The binder covers a surface of an antibiotic biosynthesis monooxygenase from Bacillales that runs from a lysine-rich helical stretch, through a loop, and onto a strand near the end of the chain. The binder is a nanobody, and residues are numbered sequentially along each chain, not by an antibody scheme. Every verdict on binding comes from a computed assessment of a predicted structure, with nothing measured.

Target sequence: MHIIHAHIHVKEEKRDAFLEEVKPLITGSQAEEGNITYRLYEDTEAPNQFVMLEEWVDQKAIDIHNETEHFKNFGKKAKDYFKQAPEVKVFAVTEQ

Starting nanobody: EVQLVESGGGLVQAGGSLRLSCVASGIDASKTELAWYRQPPGNERDWVATILYDFTYYADSVKGRFTVSRDNAKNTLYLQMNSLEPEDTATYYCWDNQHDIWGQGTLVTVSS

In silico complex, binder last:
């Protein structure tokens, strides 16, 4: 199993646009066969700082996800919404 | 082990160009979020540019003048710096976000 944390910093004036545009990304990602979890969270003490918590069955599932239309479409628009580059970390994990 | 080695720094006159290289080992640069930071003398380290998958991001201070790119065959990250200004004088670092690993840095000095 692979876990991804994508830290996302959204411009204050782009918050509503970001939240609307991320919906197709979330819905499309959750529909992928290899997806276990795909959920967006916001820091309760830091508005417009989000993390996408993702769980994937394996690296191949992530590689497929990165080629999907819903991922690529969001990525093309995301530059307009972000204060800075997202910070993405990937962890290979084994269940205990 | 993950290692990043920067090169290409030097002395250049204002308005000039320079290309920095960061050779990565122990990672696949094509699948890793990699970034350039710079530390001006006596100042904090500032974000410059990031490459994440097929997406590139730039600090406002360098947008339009700097280009980040990657050569997957050489596992190497580049920073093309054009229209250099004295304010671009700094030690430039390559950073691997996944492992929190920095290179040793390469000094760029822009003279007026």
């Amino acid at each position: 199993m692979h876990i991804i944390h994508a830290h996302i910093h959204v411009k204050e004036e782009k918050r509503d646009a970001f939240l609307e545009e991320v919906k197709p990304l979330i819905t499309g990602s959750q529909a992928e066969e290899g997806n276990i979890t795909y959920r967006l969270y916001e820091d309760t003490e830091a508005p417009n700082q989000f993390v996408m918590l993702e769980e994937w069955v394996d690296q191949k599932a992530i590689d497929i996800h990165n080629e999907t239309e819903h991922f690529k479409n969001f990525g093309k628009k995301a530059k307009d919404y972000f204060k800075q580059a997202p910070e993405v970390k990937v962890f290979a994990v084994t269940e205990q | 082990e993950v290692q990043l080695v920067e090169s290409g720094g030097g002395l250049v006159q204002a308005g000039g160009s320079l290309r920095l290289s960061c050779v990565a080992s122990g990672i696949d640069a094509s699948k890793t979020e990699l970034a350039w930071y710079r530390q001006p003398p006596g100042n904090e380290r500032d974000w410059v540019a990031t490459i994440l998958y097929d997406f590139t991001y730039y600090a406002d201070s360098v947008k339009g003048r700097f280009t980040v790119s990657r050569d997957n065959a050489k596992n190497t990250l580049y920073l093309q710096m054009n229209s250099l200004e004295p304010e671009d004088t700094a030690t430039y670092y390559c950073w691997d976000n996944q492992h929190d690993i920095w290179g040793q840095g390469t000094l760029v000095t822009v003279s007026s």

Q: In the binder's CDR2, D54 has no lasting contact with the target. What does D54->Q do?

A: Predicted affinity stays about level. The glutamine only grazes target N66, F71 and K72, probably too lightly to matter, and the starting design is kept.

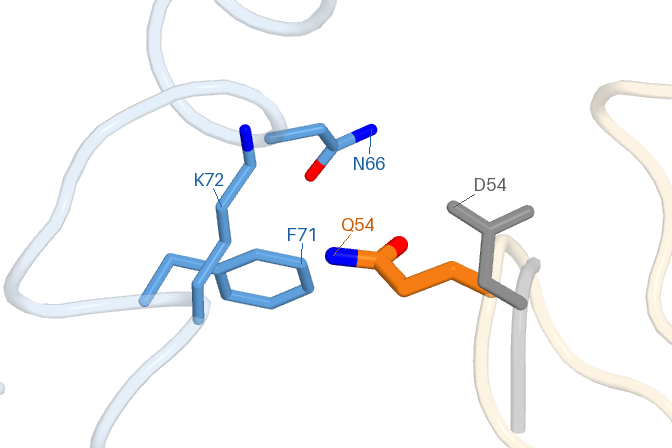
D54->Q, with the old side chain in gray, the new one in orange, and target N66, F71 and K72 in blue. Only one of the repeated predictions is pictured each time, with dashes for its possible hydrogen bonds; a bond that most other predictions lack is treated as absent in the text.

Q: Binder E33 in CDR1 and N97 in CDR3 each rest against target E87 and hydrogen-bond to the backbone of V88, while Y53 in CDR2 lies on target N66 and F71. How does E33->N/Y53->H/N97->F fare?

A: Predicted affinity decreases sharply. F97 lies along target E87, V88 and K89, but both hydrogen bonds are gone, N33 hardly reaches V88, and H53 keeps only N66. Any of these losses could contribute, and the candidate is dropped.

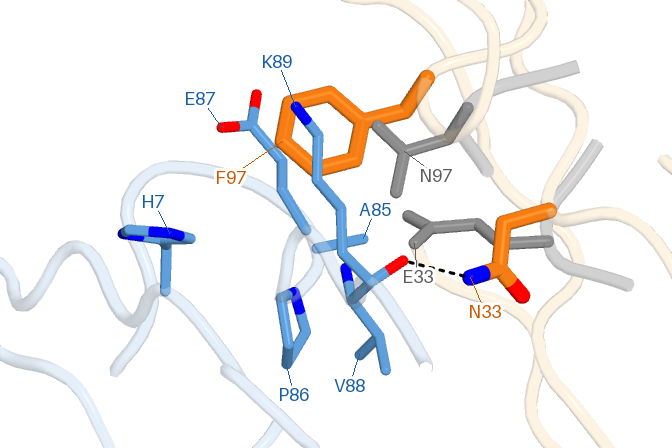
N97->F and E33->N beside target H7 and the stretch from A85 to K89.

Q: W95 in CDR3 makes no stable contact with the target. What follows from W95->R?

A: Predicted affinity decreases, so tryptophan stays. The arginine finds no steady partner either. Meanwhile, binder L52 leaves target P86, binder Q98 leaves target K89, and binder N97 loses its bond to target V88, which suggests an indirect disturbance of the fit.

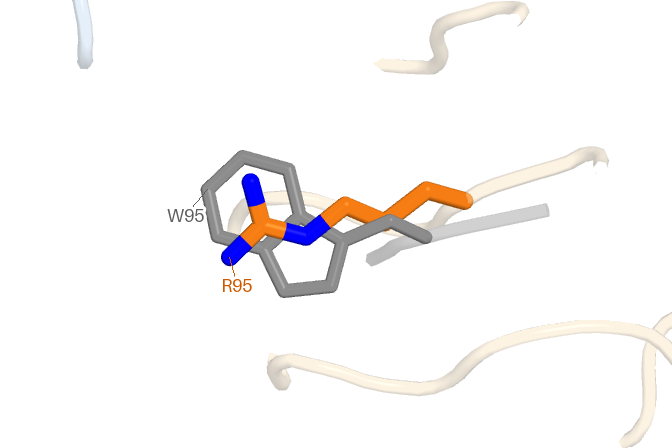
W95->R, with no target residue near enough to draw.

Q: Binder E33 touches target E87 and bonds to the V88 backbone. In CDR2, T50 sits on target A85, and T56 makes a backbone hydrogen bond to target K79. What about E33->Q/T50->I/T56->E?

A: Predicted affinity increases, and this becomes the best design so far. Q33 keeps the bond to V88, I50 still sits on A85, and E56 merely brushes K79. Framework W47 gains target F82 and K83, binder F55 trades target F71 for K72, and binder Y57 leaves target A85 and P86. Removing a negative charge beside E87 may help, as may a more hydrophobic neighbor for A85, but no single mutation can be credited.

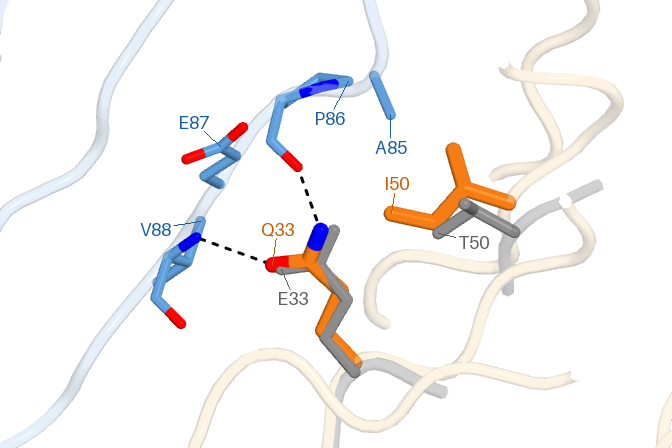
E33->Q and T50->I with target A85, P86, E87 and V88.

Q: F55 in CDR2 now lies across K72, G75 and K76 of the target helix. What is the effect of F55->Q?

A: There is a decrease in predicted affinity, and F55 is retained. Glutamine keeps G75 and hydrogen-bonds to target K79, but gives up K72 and K76, while binder Q98 loses its bond to the backbone of target V90. The new polar contact apparently cannot replace a ring lying against the lysines' hydrocarbon stems.

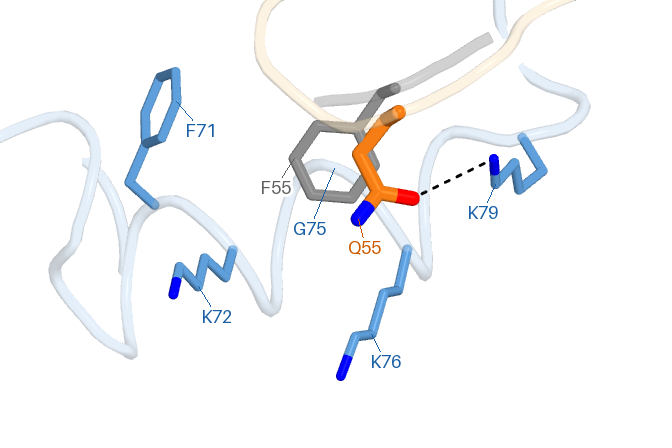
F55->Q among target F71, K72, G75, K76 and K79.

Q: Binder Y53 contacts target N66 and F71. How does Y53->N compare?

A: Predicted affinity decreases. Asparagine touches F71 but not N66, and a new hydrogen bond from binder N97 to target K89 does not make up the difference. Tyrosine stays, its size probably useful for spanning both helix residues.

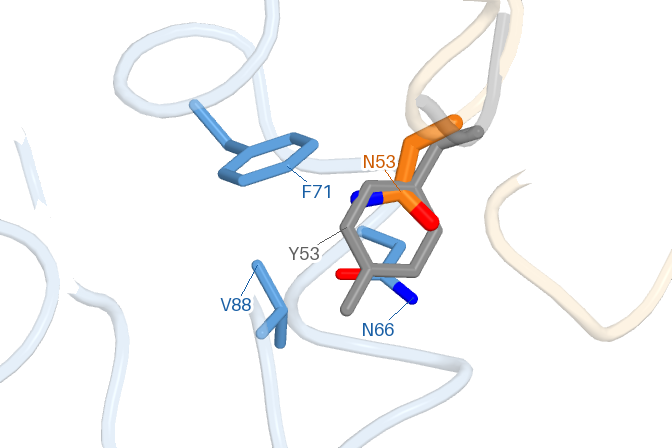
Y53->N with target N66, F71 and V88.

Q: Binder N97 leans on target E87 and bonds to the backbone of V88. What happens with N97->H?

A: Predicted affinity is essentially unchanged. Histidine keeps the E87 contact without the hydrogen bond, its broader surface perhaps offsetting the loss. The mutation is not carried forward.

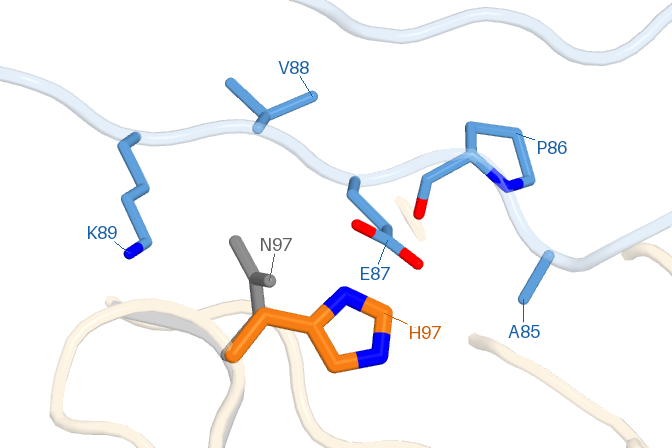
N97->H alongside target residues A85 to K89.

Q: In CDR2, I50 covers target A85, L52 covers target P86 and V88, and F55 covers target K72, G75 and K76. Where does I50->V/L52->F/F55->K lead?

A: To a large decrease in predicted affinity, and the candidate is discarded. No reliable bound arrangement emerges, so there are no new contacts to read. A lysine among target lysines could be repelled, and F52 could crowd its site, but these effects cannot be separated.

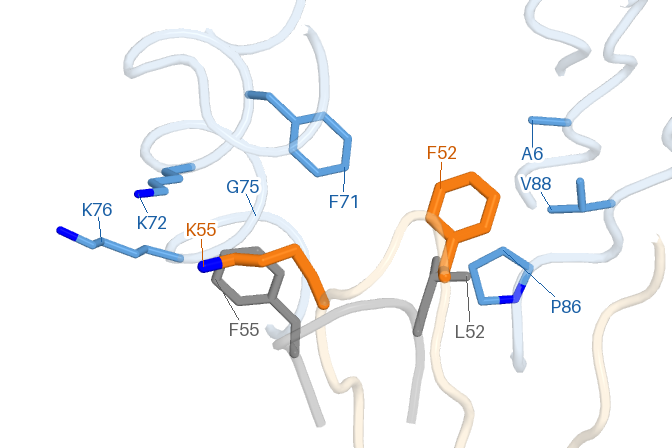
F55->K and L52->F with target A6, F71, K72, G75, K76, P86 and V88.

Q: What does F55->L do to the binder position that spans target K72, G75 and K76?

A: Predicted affinity decreases greatly, so phenylalanine remains. Leucine reaches only G75, and binder W47 and Y57 lose target F82 and A78, respectively. Hydrophobicity alone seems insufficient. Glycine leaves a shallow opening on a helix, which a flat ring may cover better than a branched chain.

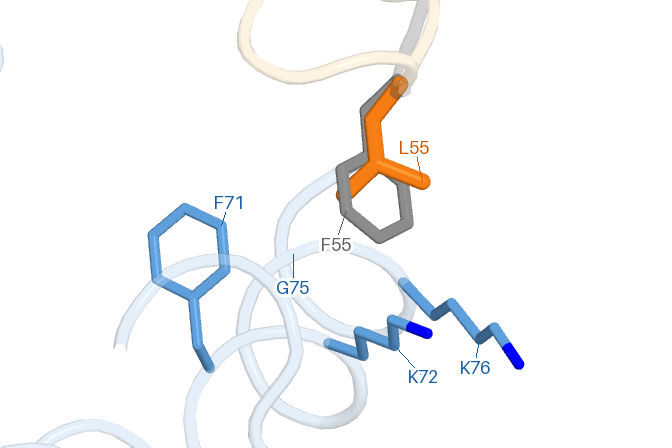
F55->L against target F71, K72, G75 and K76.

Q: D28 in CDR1 has no persistent partner on the target. Does D28->A change anything?

A: Predicted affinity holds steady. Alanine has no partner either, as expected for a position outside the interface, and D28 is kept.

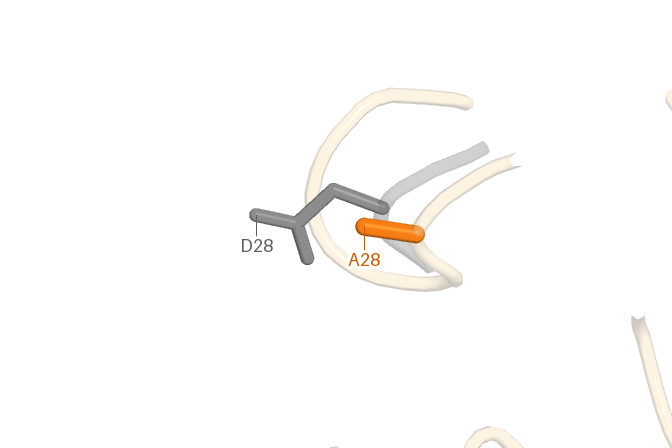
D28->A, with no target residue within drawing range.

Q: With the ring of binder F55 still on target K72, G75 and K76, how does F55->V turn out?

A: The decrease in predicted affinity is large, and valine is rejected. It touches G75 and target K79 but misses the other two lysines. Binder W47 loses target F82, binder L52 loses target V88, and binder Y57 loses its hydrogen bond to the G75 backbone. The ring may therefore also help seat its neighbors.

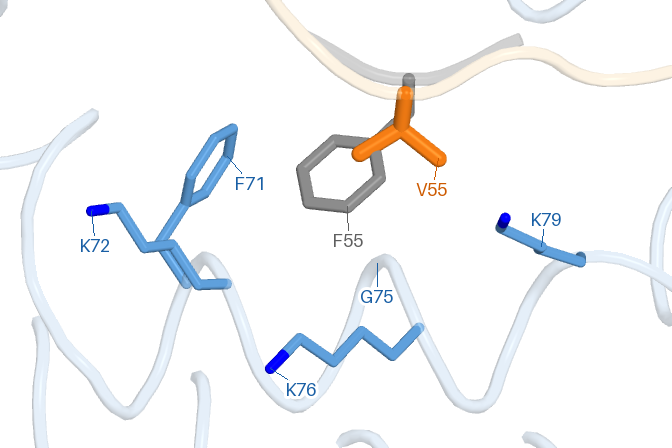
F55->V with target F71, K72, G75, K76 and K79.

Q: In the best design so far, which carries Q33, I50 and E56, binder W95 rests against target E87. What does W95->R do here?

A: Predicted affinity increases, and R95 is carried forward. It forms a salt bridge with E87, although it also comes near the like charge of target K89. Binder W47 and N97 gain hydrogen bonds to the backbones of target K83 and P86, respectively. N97 gives up target E87 and V88, and binder Q98 loses its bond to target V90. The same mutation lowered predicted affinity in the starting design, and the likely difference is that arginine now has an acidic partner.

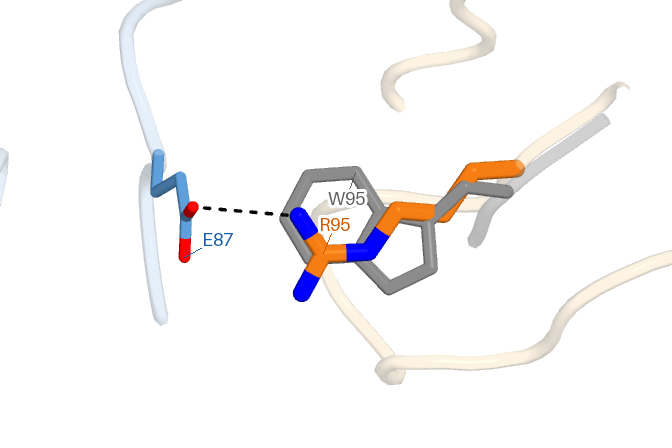
W95->R next to target E87.

Q: Binder N97 now bonds to the backbone of target P86 and makes a backbone hydrogen bond to target K89. What comes of N97->H in this setting?

A: An increase in predicted affinity makes this the best design so far. Histidine keeps the P86 bond and presses against target E87. Binder Q98 regains its bond to target V90, and binder R95 is no longer close to K89. This mutation was neutral earlier, so its value seems to depend on how CDR3 sits once R95 is present.

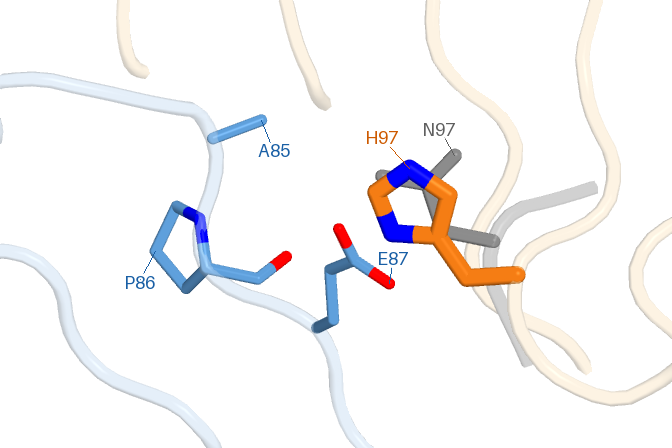
N97->H with target A85, P86 and E87.

Q: Binder Y53 touches target N66 and F71, and binder H97 engages target P86 and E87. Y57 in CDR2 bonds to the backbone of target G75 and nestles against A78, K79 and F82. What results from Y53->T/Y57->I/H97->M?

A: Predicted affinity decreases steeply, and the nanobody cannot be placed on the target with confidence. Removing three rings probably weakens its hold on helix, loop and strand together, though each mutation's share is unknown. None is kept.

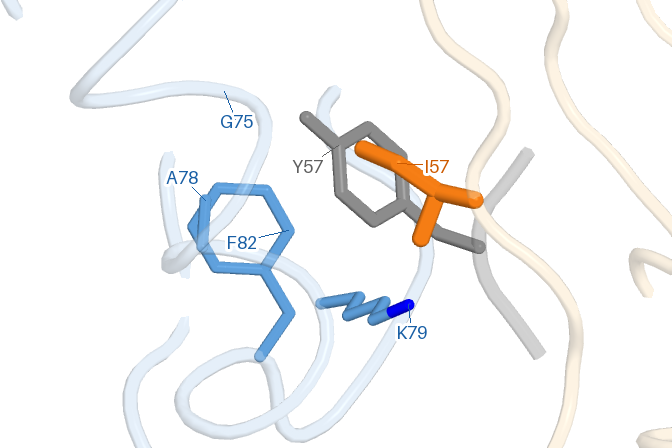
Y57->I with target G75, A78, K79 and F82.

Q: What about Y57->N alone, at the binder position that meets target G75, A78, K79 and F82?

A: Predicted affinity decreases markedly, with no trustworthy model of the complex, so tyrosine stays. Asparagine can form hydrogen bonds, but is probably too short to reach the G75 backbone and too small to fill the space beside A78 and F82.

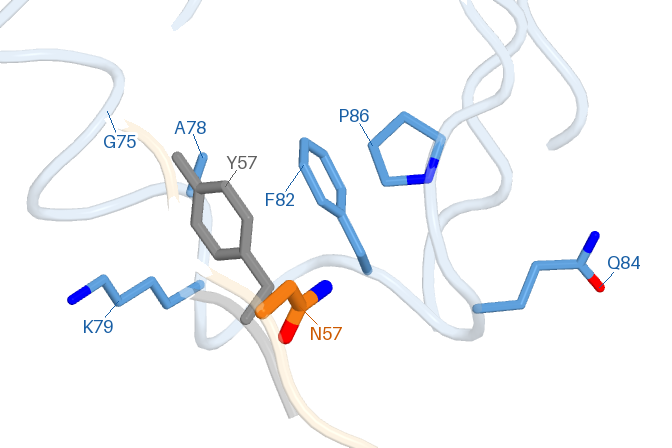
Y57->N among target G75, A78, K79, F82, Q84 and P86.

Q: Binder Q33 now rests on target V88. How does Q33->M fare?

A: Predicted affinity decreases, and glutamine is retained. Methionine rests on V88 too, so the contacts do not explain the difference.

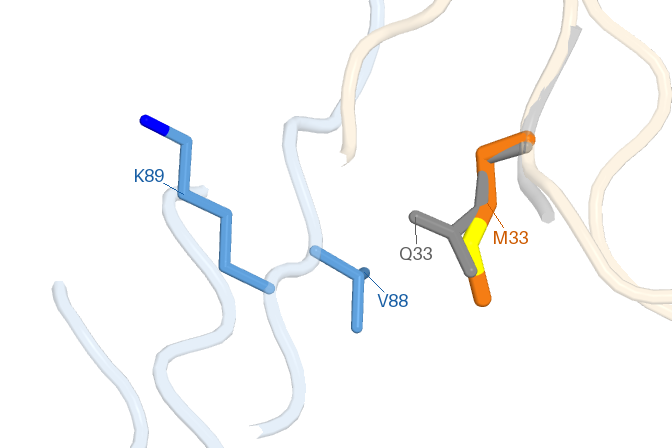
Q33->M beside target V88 and K89.

The best design overall carries E33->Q/T50->I/T56->E/W95->R/N97->H. Its predicted affinity is far higher than that of the starting nanobody, and its interface is modelled with confidence.

Final nanobody: EVQLVESGGGLVQAGGSLRLSCVASGIDASKTQLAWYRQPPGNERDWVAIILYDFEYYADSVKGRFTVSRDNAKNTLYLQMNSLEPEDTATYYCRDHQHDIWGQGTLVTVSS

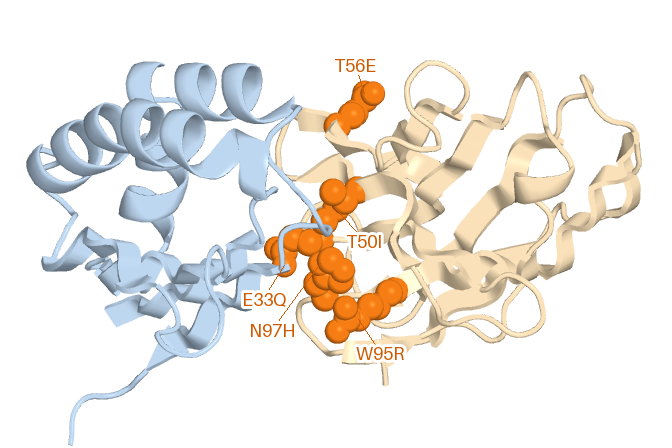
The whole final complex, with the target in pale blue, the binder in pale orange, and side chains that differ from the start as orange spheres.

Against this target's helical stretch, the predictions favor aromatic residues in CDR2: Y53 on target N66 and F71, F55 across target K72, G75 and K76, and Y57 against target A78, K79 and F82, with a hydrogen bond to the G75 backbone. Along the loop and the start of the strand, the favored design places binder W47, I50 and L52 over target K83 to P86 and V88, although these hydrophobic residues were never varied individually.

At the strand, the predictions favor polar side chains and complementary charge. Binder R95 pairs with target E87, binder H97 and Q98 bond to the target backbone at P86 and V90, and binder position 33 does better with glutamine than methionine. Context matters, since R95 helps only after Q33, I50 and E56 are in place, and H97 only after R95. Framework D60 and K63 form modelled salt bridges with target K11 and D80, respectively, but their importance is untested.

The predictions argue against replacing the CDR2 aromatics with smaller side chains, whether polar or aliphatic, and against introducing a charge at binder position 95 without a partner for it.